Engineer: What surface does this antibody Fv cover on the helix-turn-helix protein from Saccharopolyspora spinosa?

Target: MPSDAQPTKMAGMEILGVKPRDVVEFVTLMRRLKQESQLTYRQLEERAAARGEILARSTLADVLGGKRLPRPELLTAFVHACGRGSEATAWLDALDVIARREALEHGLGKADSTG

Starting binder: VH: EVQLQQSGAELVKPGASVKLSCTASGFTFSDSYMHWVKQRPEQGLEWIGRILVFDGNIKYDPKFQGKATITADTSSNTAYLQLSSLTSEDTAVYYCARDFSFDYWGQGTTLTVSS VL: DIVLTQSQKFMSTSVGDRVSVTCKASQNVQDFLAWYQQKPGQSPKALIYSARFRFSGVPDRFTGSGSGTDFTLTISNVQSEDLAEYFCQQENKLPYTFGGGTKLEIK

Co-folded model of the target and the binder:
């Protein structure tokens, strides 16, 4: 029933003051985070590497340039590199909700194959 | 709920300094970007600068370099704006705002610089 | 600095109407453009981010559009509580800058 009508987790999972509803909005929030950080793709990759994480510049550019969801590992590395590590769980929860909705809407598990 | 509570109105003499405060609640302050904005009726809104609280990285509008000093204290969840060598041009309402696209704003602090 | 021009300083409308507030940037700001509402005696309140997306709690009657240099905030079915000043703001390049504002009056 009914509790599926309340993605309360999504409603309570505001990231940067918003609750993203679809892939385009989610990727837009990632672009906003990168823009506000004022870090280049190279700087982000270097910061990730300093933490032992992989954030390949070309992969990140593809995600931010396209209207598709990142893989969880890429998202985590990105959020950390932007200095928002304590929010990583909220970003991942939002990603999961949107990925599930996209899979239901299109009948595909696309989110895990892109990145 | 997100709140940004600003310090009370200030009446100061030219040449003095003042330190305005903005205390945050309802979100993880250490992961936020805190901005300061000046508003005057005829000059509109002017971005002063921002601090990335997690690492203390600060950017200023060049027009406010030397005039404004932005700091943050994570133990008290408070951002500060210090204005030095005050003149009548510093008379304004000063707002703090959270993150990019300024999703939440404080109530404003009126600063009056008068002989 | 990127200059944002809101050519309409004042606009007058009636409850139920549709009104459009424009903002023109001196340089390409991509979609890094936000809209704010400031009611008399209050601080600004965020409405739109990235040119077209609403912040949580913002009514559907507020819609944003445009990219690059030409942007529009449209208020459909205007309500009496929409009496306010509306500002655009760009986040494409430091320093961040604001439009001069458009005051909306309800007749």
């Amino acid at each position: 029933m009914p509790s599926d009508a309340q993605p309360t987790k999504m409603a309570g999972m505001e990231i940067l003051g918003v609750k993203p509803r679809d892939v385009v909005e989610f990727v837009t929030l990632m672009r906003r985070l990168k823009q506000e950080s004022q870090l280049t793709y190279r700087q982000l990759e270097e910061r990730a590497a300093a933490r032992g994480e992989i954030l390949a510049r070309s992969t990140l550019a593809d995600v931010l340039g396209g209207k598709r969801l990142p893989r969880p590992e890429l998202l985590t590395a990105f959020v950390h590199a932007c200095g928002r590590g304590s929010e990583a769980t909220a970003w991942l929860d939002a990603l999961d909700v949107i990925a599930r909705r996209e899979a239901l809407e299109h009948g595909l598990g696309k989110a895990d194959s892109t990145g | 709920e997100v709140q940004l509570q600003q310090s009370g109105a200030e009446l100061v003499k030219p040449g003095a300094s003042v330190k305005l405060s903005c205390t945050a609640s309802g979100f993880t302050f250490s992961d936020s970007y805190m901005h300061w904005v000046k508003q005057r009726p005829e000059q509109g809104l002017e971005w002063i600068g921002r601090i990335l609280v997690f690492d203390g990285n600060i950017k200023y509008d060049p027009k406010f370099q030397g005039k404004a000093t932005i700091t943050a204290d994570t133990s008290s969840n408070t951002a500060y704006l210090q204005l030095s060598s005050l003149t009548s041009e510093d008379t304004a309402v000063y707002y703090c705002a959270r993150d990019f696209s300024f999703d939440y704003w404080g109530q404003g602090t009126t600063l009056t610089v008068s002989s | 600095d990127i200059v944002l021009t809101q050519s309409q300083k004042f606009m007058s409308t009636s409850v139920g109407d549709r009104v459009s507030v424009t903002c023109k940037a001196s340089q390409n700001v991509q979609d890094f453009l936000a809209w704010y509402q400031q009611k008399p005696g209050q601080s600004p309140k965020a409405l739109i981010y990235s040119a077209r997306f609403r912040f949580s709690g913002v009514p559907d009657r507020f819609t944003g559009s445009g990219s690059g240099t030409d942007f529009t905030l449209t208020i459909s079915n205007v309500q009496s509580e929409d009496l306010a000043e509306y500002f655009c703001q760009q986040e494409n390049k430091l320093p961040y800058t604001f439009g001069g504002g458009t005051k909306l009056e309800i007749k």

Analyst: A mostly helical face, where charged side chains surround a few hydrophobic ones. No binder here has been made or tested; structures and binding effects alike are predicted. Numbering is sequential along each chain, and the template is the best design so far.

Engineer: Is light Phe32Ile + Tyr49Leu a help, a hindrance, or neither?

Analyst: A large predicted hindrance. Phe32 in CDR-L1 rests against target Gln35, while framework Tyr49 covers target Val18, Thr28, Leu29 and Arg32 and hydrogen-bonds to Glu25. The variant has no reliable pose. Losing two rings and a hydroxyl may explain that, but neither substitution is isolated.

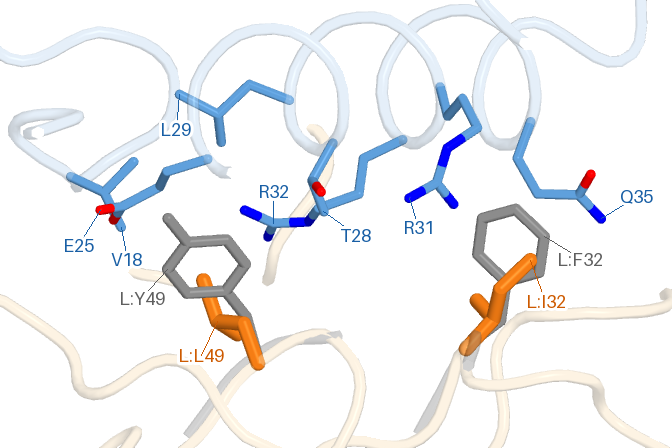
Light Tyr49Leu + Phe32Ile on the template's pose, with old side chains gray, new ones orange, and target residues including Glu25 and Gln35 blue. The close-ups each come from a single predicted structure, whose polar contacts are dashed; a bond that most other predictions lack is treated as absent in the text.

Engineer: If we make heavy Arg50Lys + light Tyr96Phe, do we lose affinity?

Analyst: Yes, predicted affinity falls sharply. Arg50 in CDR-H2 hydrogen-bonds to target Glu36's backbone, and Tyr96 in CDR-L3 grazes target Gln38. Lysine keeps the charge and phenylalanine the ring, yet placement becomes uncertain, perhaps because both reduce hydrogen-bonding options.

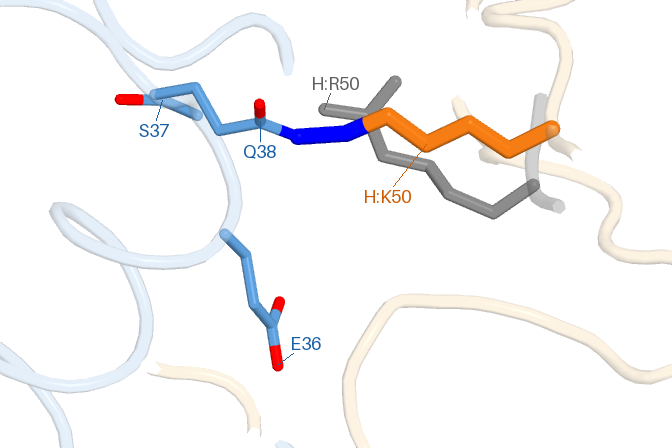
Heavy Arg50Lys with target Glu36, Ser37 and Gln38.

Engineer: How does light Ser50Thr + Glu91Asp + Asn92Thr + Leu94Trp affect recognition?

Analyst: Predicted recognition suffers badly. Ser50 in CDR-L2 skims the target. In CDR-L3, the backbones of Glu91 and Asn92 hydrogen-bond to target Gln35, and Leu94 lies against target Gln38. Added branching and bulk could disturb this fit, but no dependable pose emerges to show it.

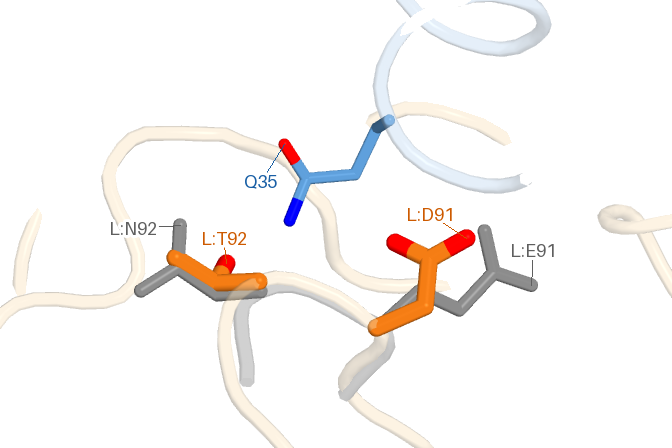
Light Glu91Asp + Asn92Thr on the template's pose, beside target Gln35.

Engineer: Does heavy Asp99Ser retain, exceed, or fall short of the template's binding?

Analyst: It is predicted to exceed it and becomes the template. Asp99 in CDR-H3 forms a salt bridge with target Arg84 but sits near the equally negative target Glu36. Serine only brushes target Glu14 through Gly17. Relieving the repulsion apparently outweighs losing the bridge.

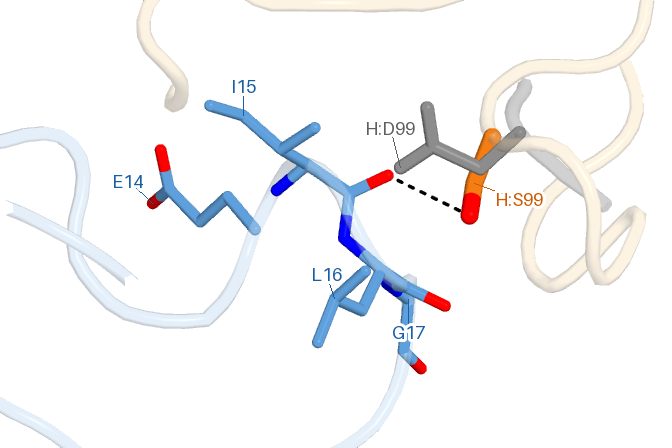
Heavy Asp99Ser, with the old binder on the new pose, beside target Glu14 through Gly17.

Engineer: What is your verdict on heavy Gly26Ser + Ser99Trp + light Glu91Arg + Asn92Asp?

Analyst: A severe hindrance in the prediction. Gly26 in CDR-H1 and Ser99 make only glancing contact, Asn92 bonds to target Gln35, and Glu91 now pairs with target Arg32. The variant cannot be placed reliably. Arginine facing arginine is one suspect, and crowding by tryptophan another.

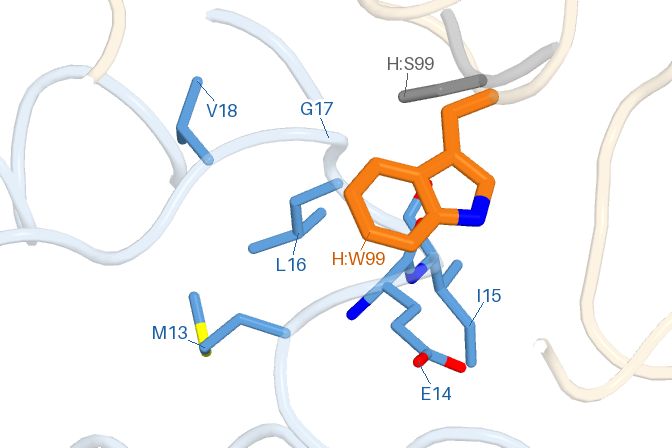
Heavy Ser99Trp on the template's pose, beside target Met13 through Val18.

Engineer: Does heavy Phe100Leu + light Leu94Arg cost us affinity?

Analyst: No, we gain predicted affinity, and both enter the template. Leucine in CDR-H3 keeps phenylalanine's packing against target Leu16, Arg32 and Glu36. Light Arg94 turns a faint contact into a salt bridge with target Glu36 and a hydrogen bond to Gln38. The pose shifts and heavy Arg98 pairs with target Glu14, so the credit is hard to assign.

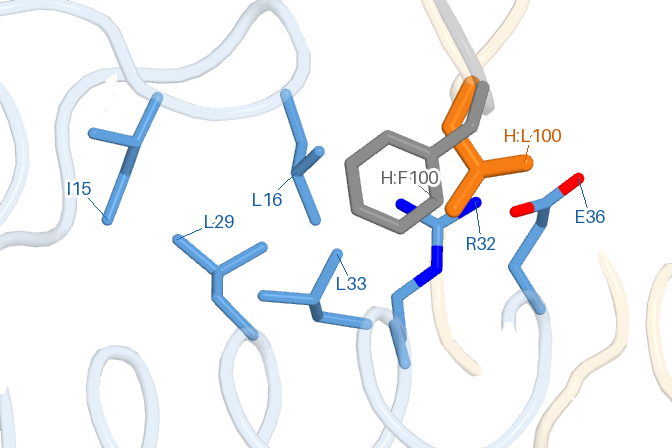
Heavy Phe100Leu with target Leu16, Arg32 and Glu36.

Engineer: What does light Phe53Met do to recognition?

Analyst: Modelled recognition suffers greatly. The CDR-L2 ring covers target Val24, Glu25 and Thr28, whereas methionine reaches only Glu25. Light Tyr49 also loses its hold on target Glu25, and heavy Arg98 its salt bridge. A broad, rigid ring seems to suit this helix better than a flexible chain.

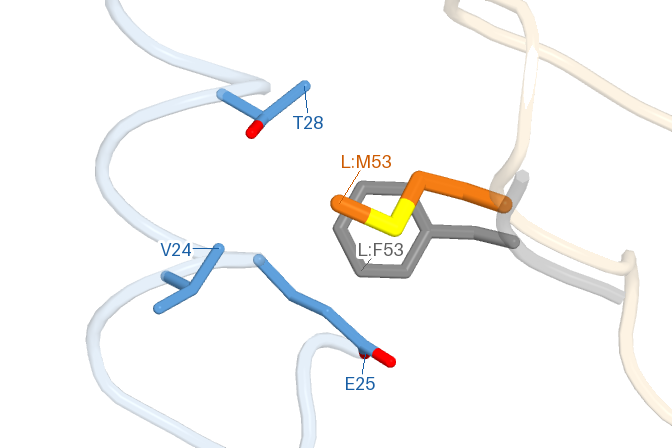
Light Phe53Met with target Val24, Glu25 and Thr28.

Engineer: How does heavy Tyr33Ser measure up to the template?

Analyst: It falls far short in predicted binding. Tyr33 in CDR-H1 packs against target Glu36 and Arg84; serine hydrogen-bonds to Glu36 but leaves Arg84. The pose moves, and despite new contacts elsewhere, heavy Arg50 loses a salt bridge with target Glu36 and heavy Leu52 loses target Arg84. In this template, the ring may brace its neighbours.

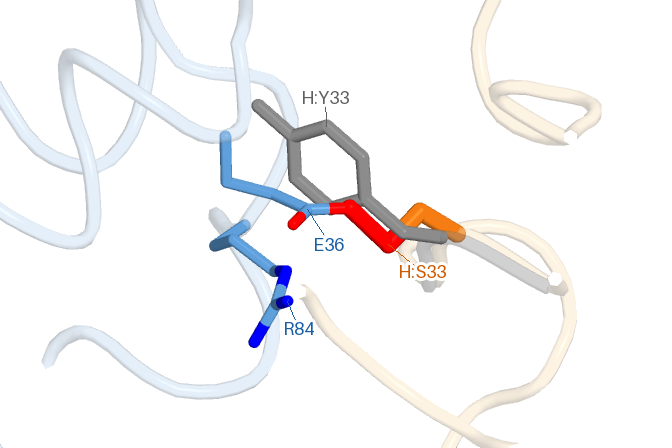
Heavy Tyr33Ser, with the old binder on the new pose, beside target Glu36 and Arg84.

Engineer: Does heavy Asp103Pro + light Arg94Leu help or hinder?

Analyst: It is a predicted help, and both are carried forward. Proline removes a CDR-H3 charge beside target Glu14 and lightly touches Leu16 and Gly17. The restored light Leu94 gives up arginine's polar bonds but still meets target Gln38. The pose shifts, bringing heavy Thr28 and Asp31 new contacts around target Arg84 to Ser86. Less repulsion is a plausible cause, and light Arg94 appears dispensable here.

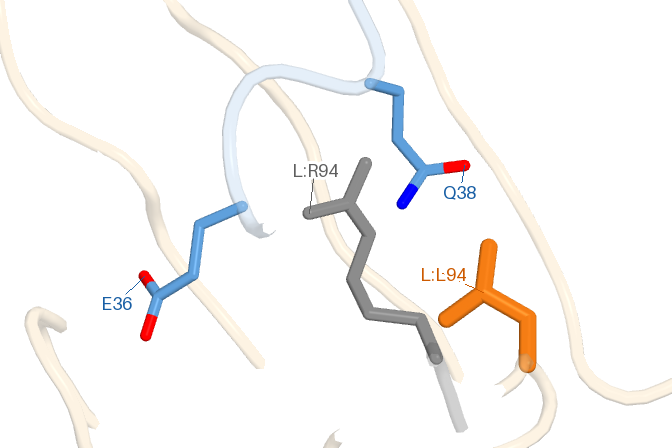
Light Arg94Leu with target Glu36 and Gln38.

Engineer: If we make heavy Ser101Gly, does affinity drop?

Analyst: Yes, predicted affinity falls. This CDR-H3 serine hydrogen-bonds to target Arg32 and, through its backbone, Glu36. Glycine keeps neither bond, and light Phe32 loses contact with target Arg32. The missing hydroxyl and a looser loop could both contribute.

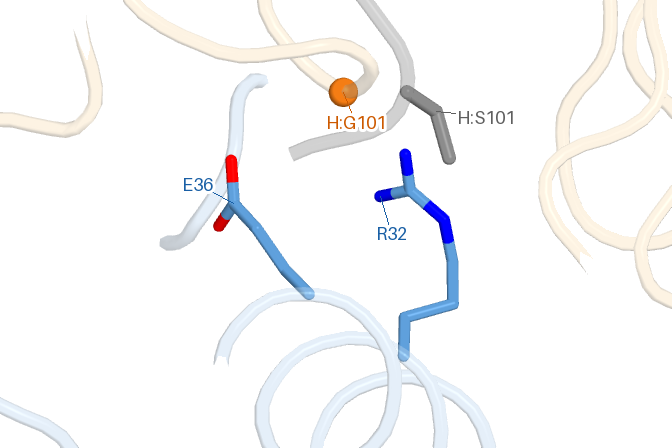
Heavy Ser101Gly with target Arg32 and Glu36.

Engineer: How is recognition affected by heavy Tyr33Ser + Leu52His + light Gln30Glu + Asp31Glu?

Analyst: Predicted recognition improves, making this the template. Ser33 surrenders tyrosine's broad packing, but His52 in CDR-H2 hydrogen-bonds to target Ser37's backbone, which leucine's side chain cannot do. Heavy Arg50 and light Tyr96 gain bonds to target Gln38. In CDR-L1, position 30 still has no steady contact, and Glu31 preserves the salt bridge with target Arg31. Serine, costly alone in an earlier template, may leave room for histidine here.

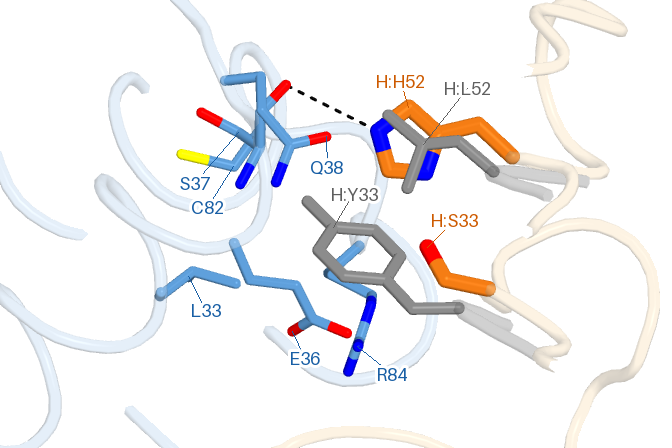
Heavy Tyr33Ser + Leu52His with target Glu36, Ser37, Gln38 and Arg84.

Engineer: Does heavy Asp31Ser + light Phe55Trp match the template's binding?

Analyst: It is predicted to fall far short. Asp31 in CDR-H1 hydrogen-bonds to the backbone of target Gly85 and Ser86, an electropositive helix start that should welcome an acid. Serine loses those bonds, though it still bonds to Arg84 and Ser86. Tryptophan in CDR-L2 extends its packing from target Val18 to Leu16 and Gly17, yet heavy Arg50, heavy His52 and light Ser56 lose hydrogen bonds. Either substitution could be responsible.

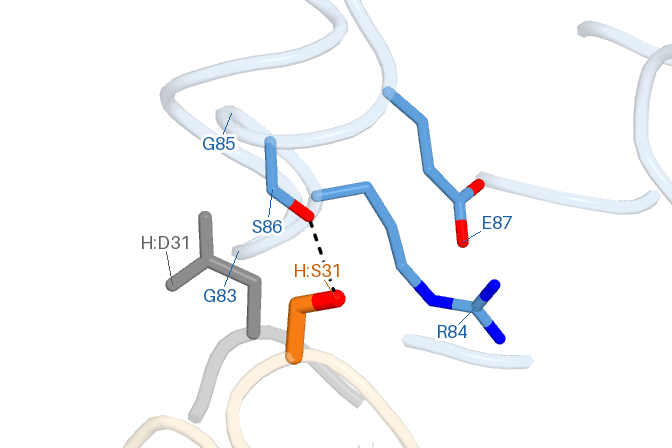
Heavy Asp31Ser with target Gly83 through Glu87.

Engineer: Is heavy Leu100Phe + light Glu31Asp a help or a hindrance?

Analyst: Neither, really, by prediction, so the template stays. Leucine packs against target Arg32, Leu33 and Glu36, while phenylalanine makes only slight contact. Either acid pairs with target Arg31. Both positions seem tolerant, unless their effects cancel.

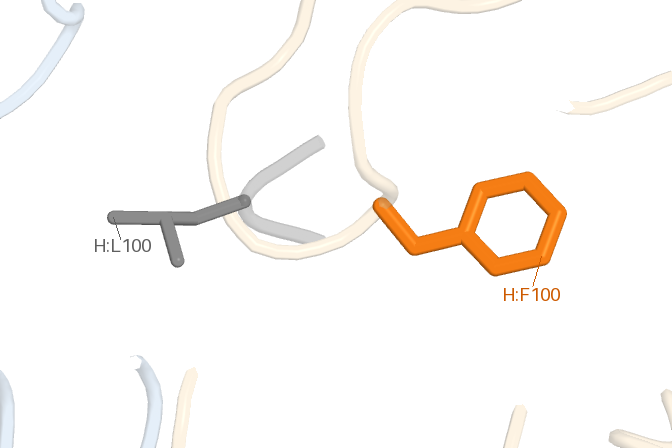
Heavy Leu100Phe, with the old binder on the new pose and no target residue near enough to draw.

Engineer: Do we lose affinity with heavy Ser33Met + light Phe32Ile + Phe53Tyr + Glu91Trp?

Analyst: Yes, the expected loss is large. Methionine enlarges a lightly contacting position, isoleucine removes the ring on target Gln35, tyrosine adds a hydroxyl near target Glu25 and Thr28, and tryptophan removes the acid facing target Arg32. Without a trustworthy pose, the cause stays open.

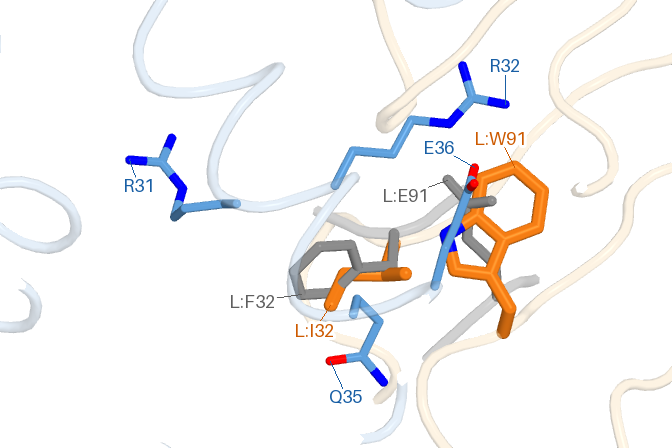
Light Glu91Trp + Phe32Ile with target Arg31, Arg32, Gln35 and Glu36.

Engineer: What is the effect of heavy Thr28Val + light Tyr96Met on recognition?

Analyst: Recognition is predicted to suffer, so neither is kept. Valine in CDR-H1 rests on target Ser86 as threonine does. Methionine loses tyrosine's hydrogen bond to target Gln38 and has no steady contact, making it the likelier cause.

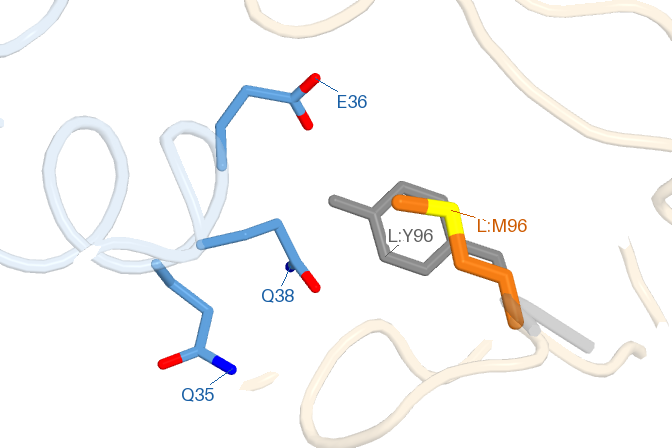
Light Tyr96Met with target Gln35, Glu36 and Gln38.

Engineer: Which design is best overall?

Analyst: The one carrying heavy Tyr33Ser + Leu52His + Asp99Ser + Phe100Leu + Asp103Pro and light Gln30Glu + Asp31Glu. Its predicted binding is far better than the starting binder's, and its interface is confidently modelled.

Final binder: VH: EVQLQQSGAELVKPGASVKLSCTASGFTFSDSSMHWVKQRPEQGLEWIGRIHVFDGNIKYDPKFQGKATITADTSSNTAYLQLSSLTSEDTAVYYCARSLSFPYWGQGTTLTVSS VL: DIVLTQSQKFMSTSVGDRVSVTCKASQNVEEFLAWYQQKPGQSPKALIYSARFRFSGVPDRFTGSGSGTDFTLTISNVQSEDLAEYFCQQENKLPYTFGGGTKLEIK

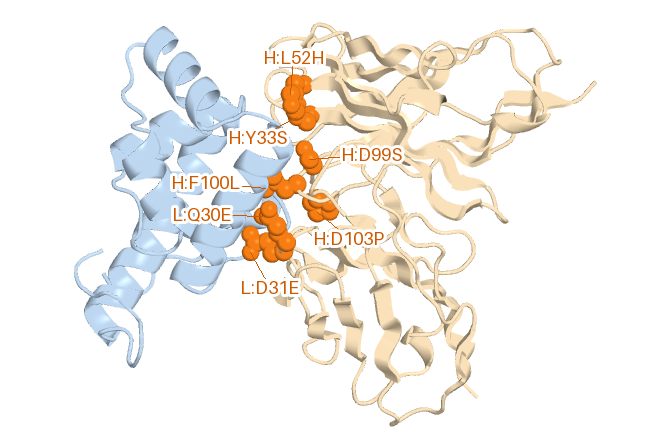
The final complex, with the target pale blue, the binder pale orange, and side chains that differ from the start as orange spheres.

Engineer: What does this target want from a binder?

Analyst: The predictions favor acids facing its arginines: light 31 at target Arg31, light Glu91 at target Arg32, and heavy Asp55 at target Arg47. Near its glutamates they favor neutral residues: heavy Ser99, which finally hydrogen-bonds to target Glu36 and Arg84, and probably heavy Pro103.

They favor rings across the helical face, most clearly light Phe53 and probably light Tyr49 and Phe32, with leucine or phenylalanine at heavy 100. Hydrogen bonds complete the interface: heavy Ser101 to target Arg32, heavy His52 to target Ser37, heavy Arg50 and light Tyr96 to target Gln38, and heavy Asp31 to target Gly85 and Ser86.

They argue against stripping those polar groups, placing like charges together, or shrinking heavy Tyr33 on its own. Designs that put tryptophan at the interface also fare poorly in prediction, though always alongside other substitutions.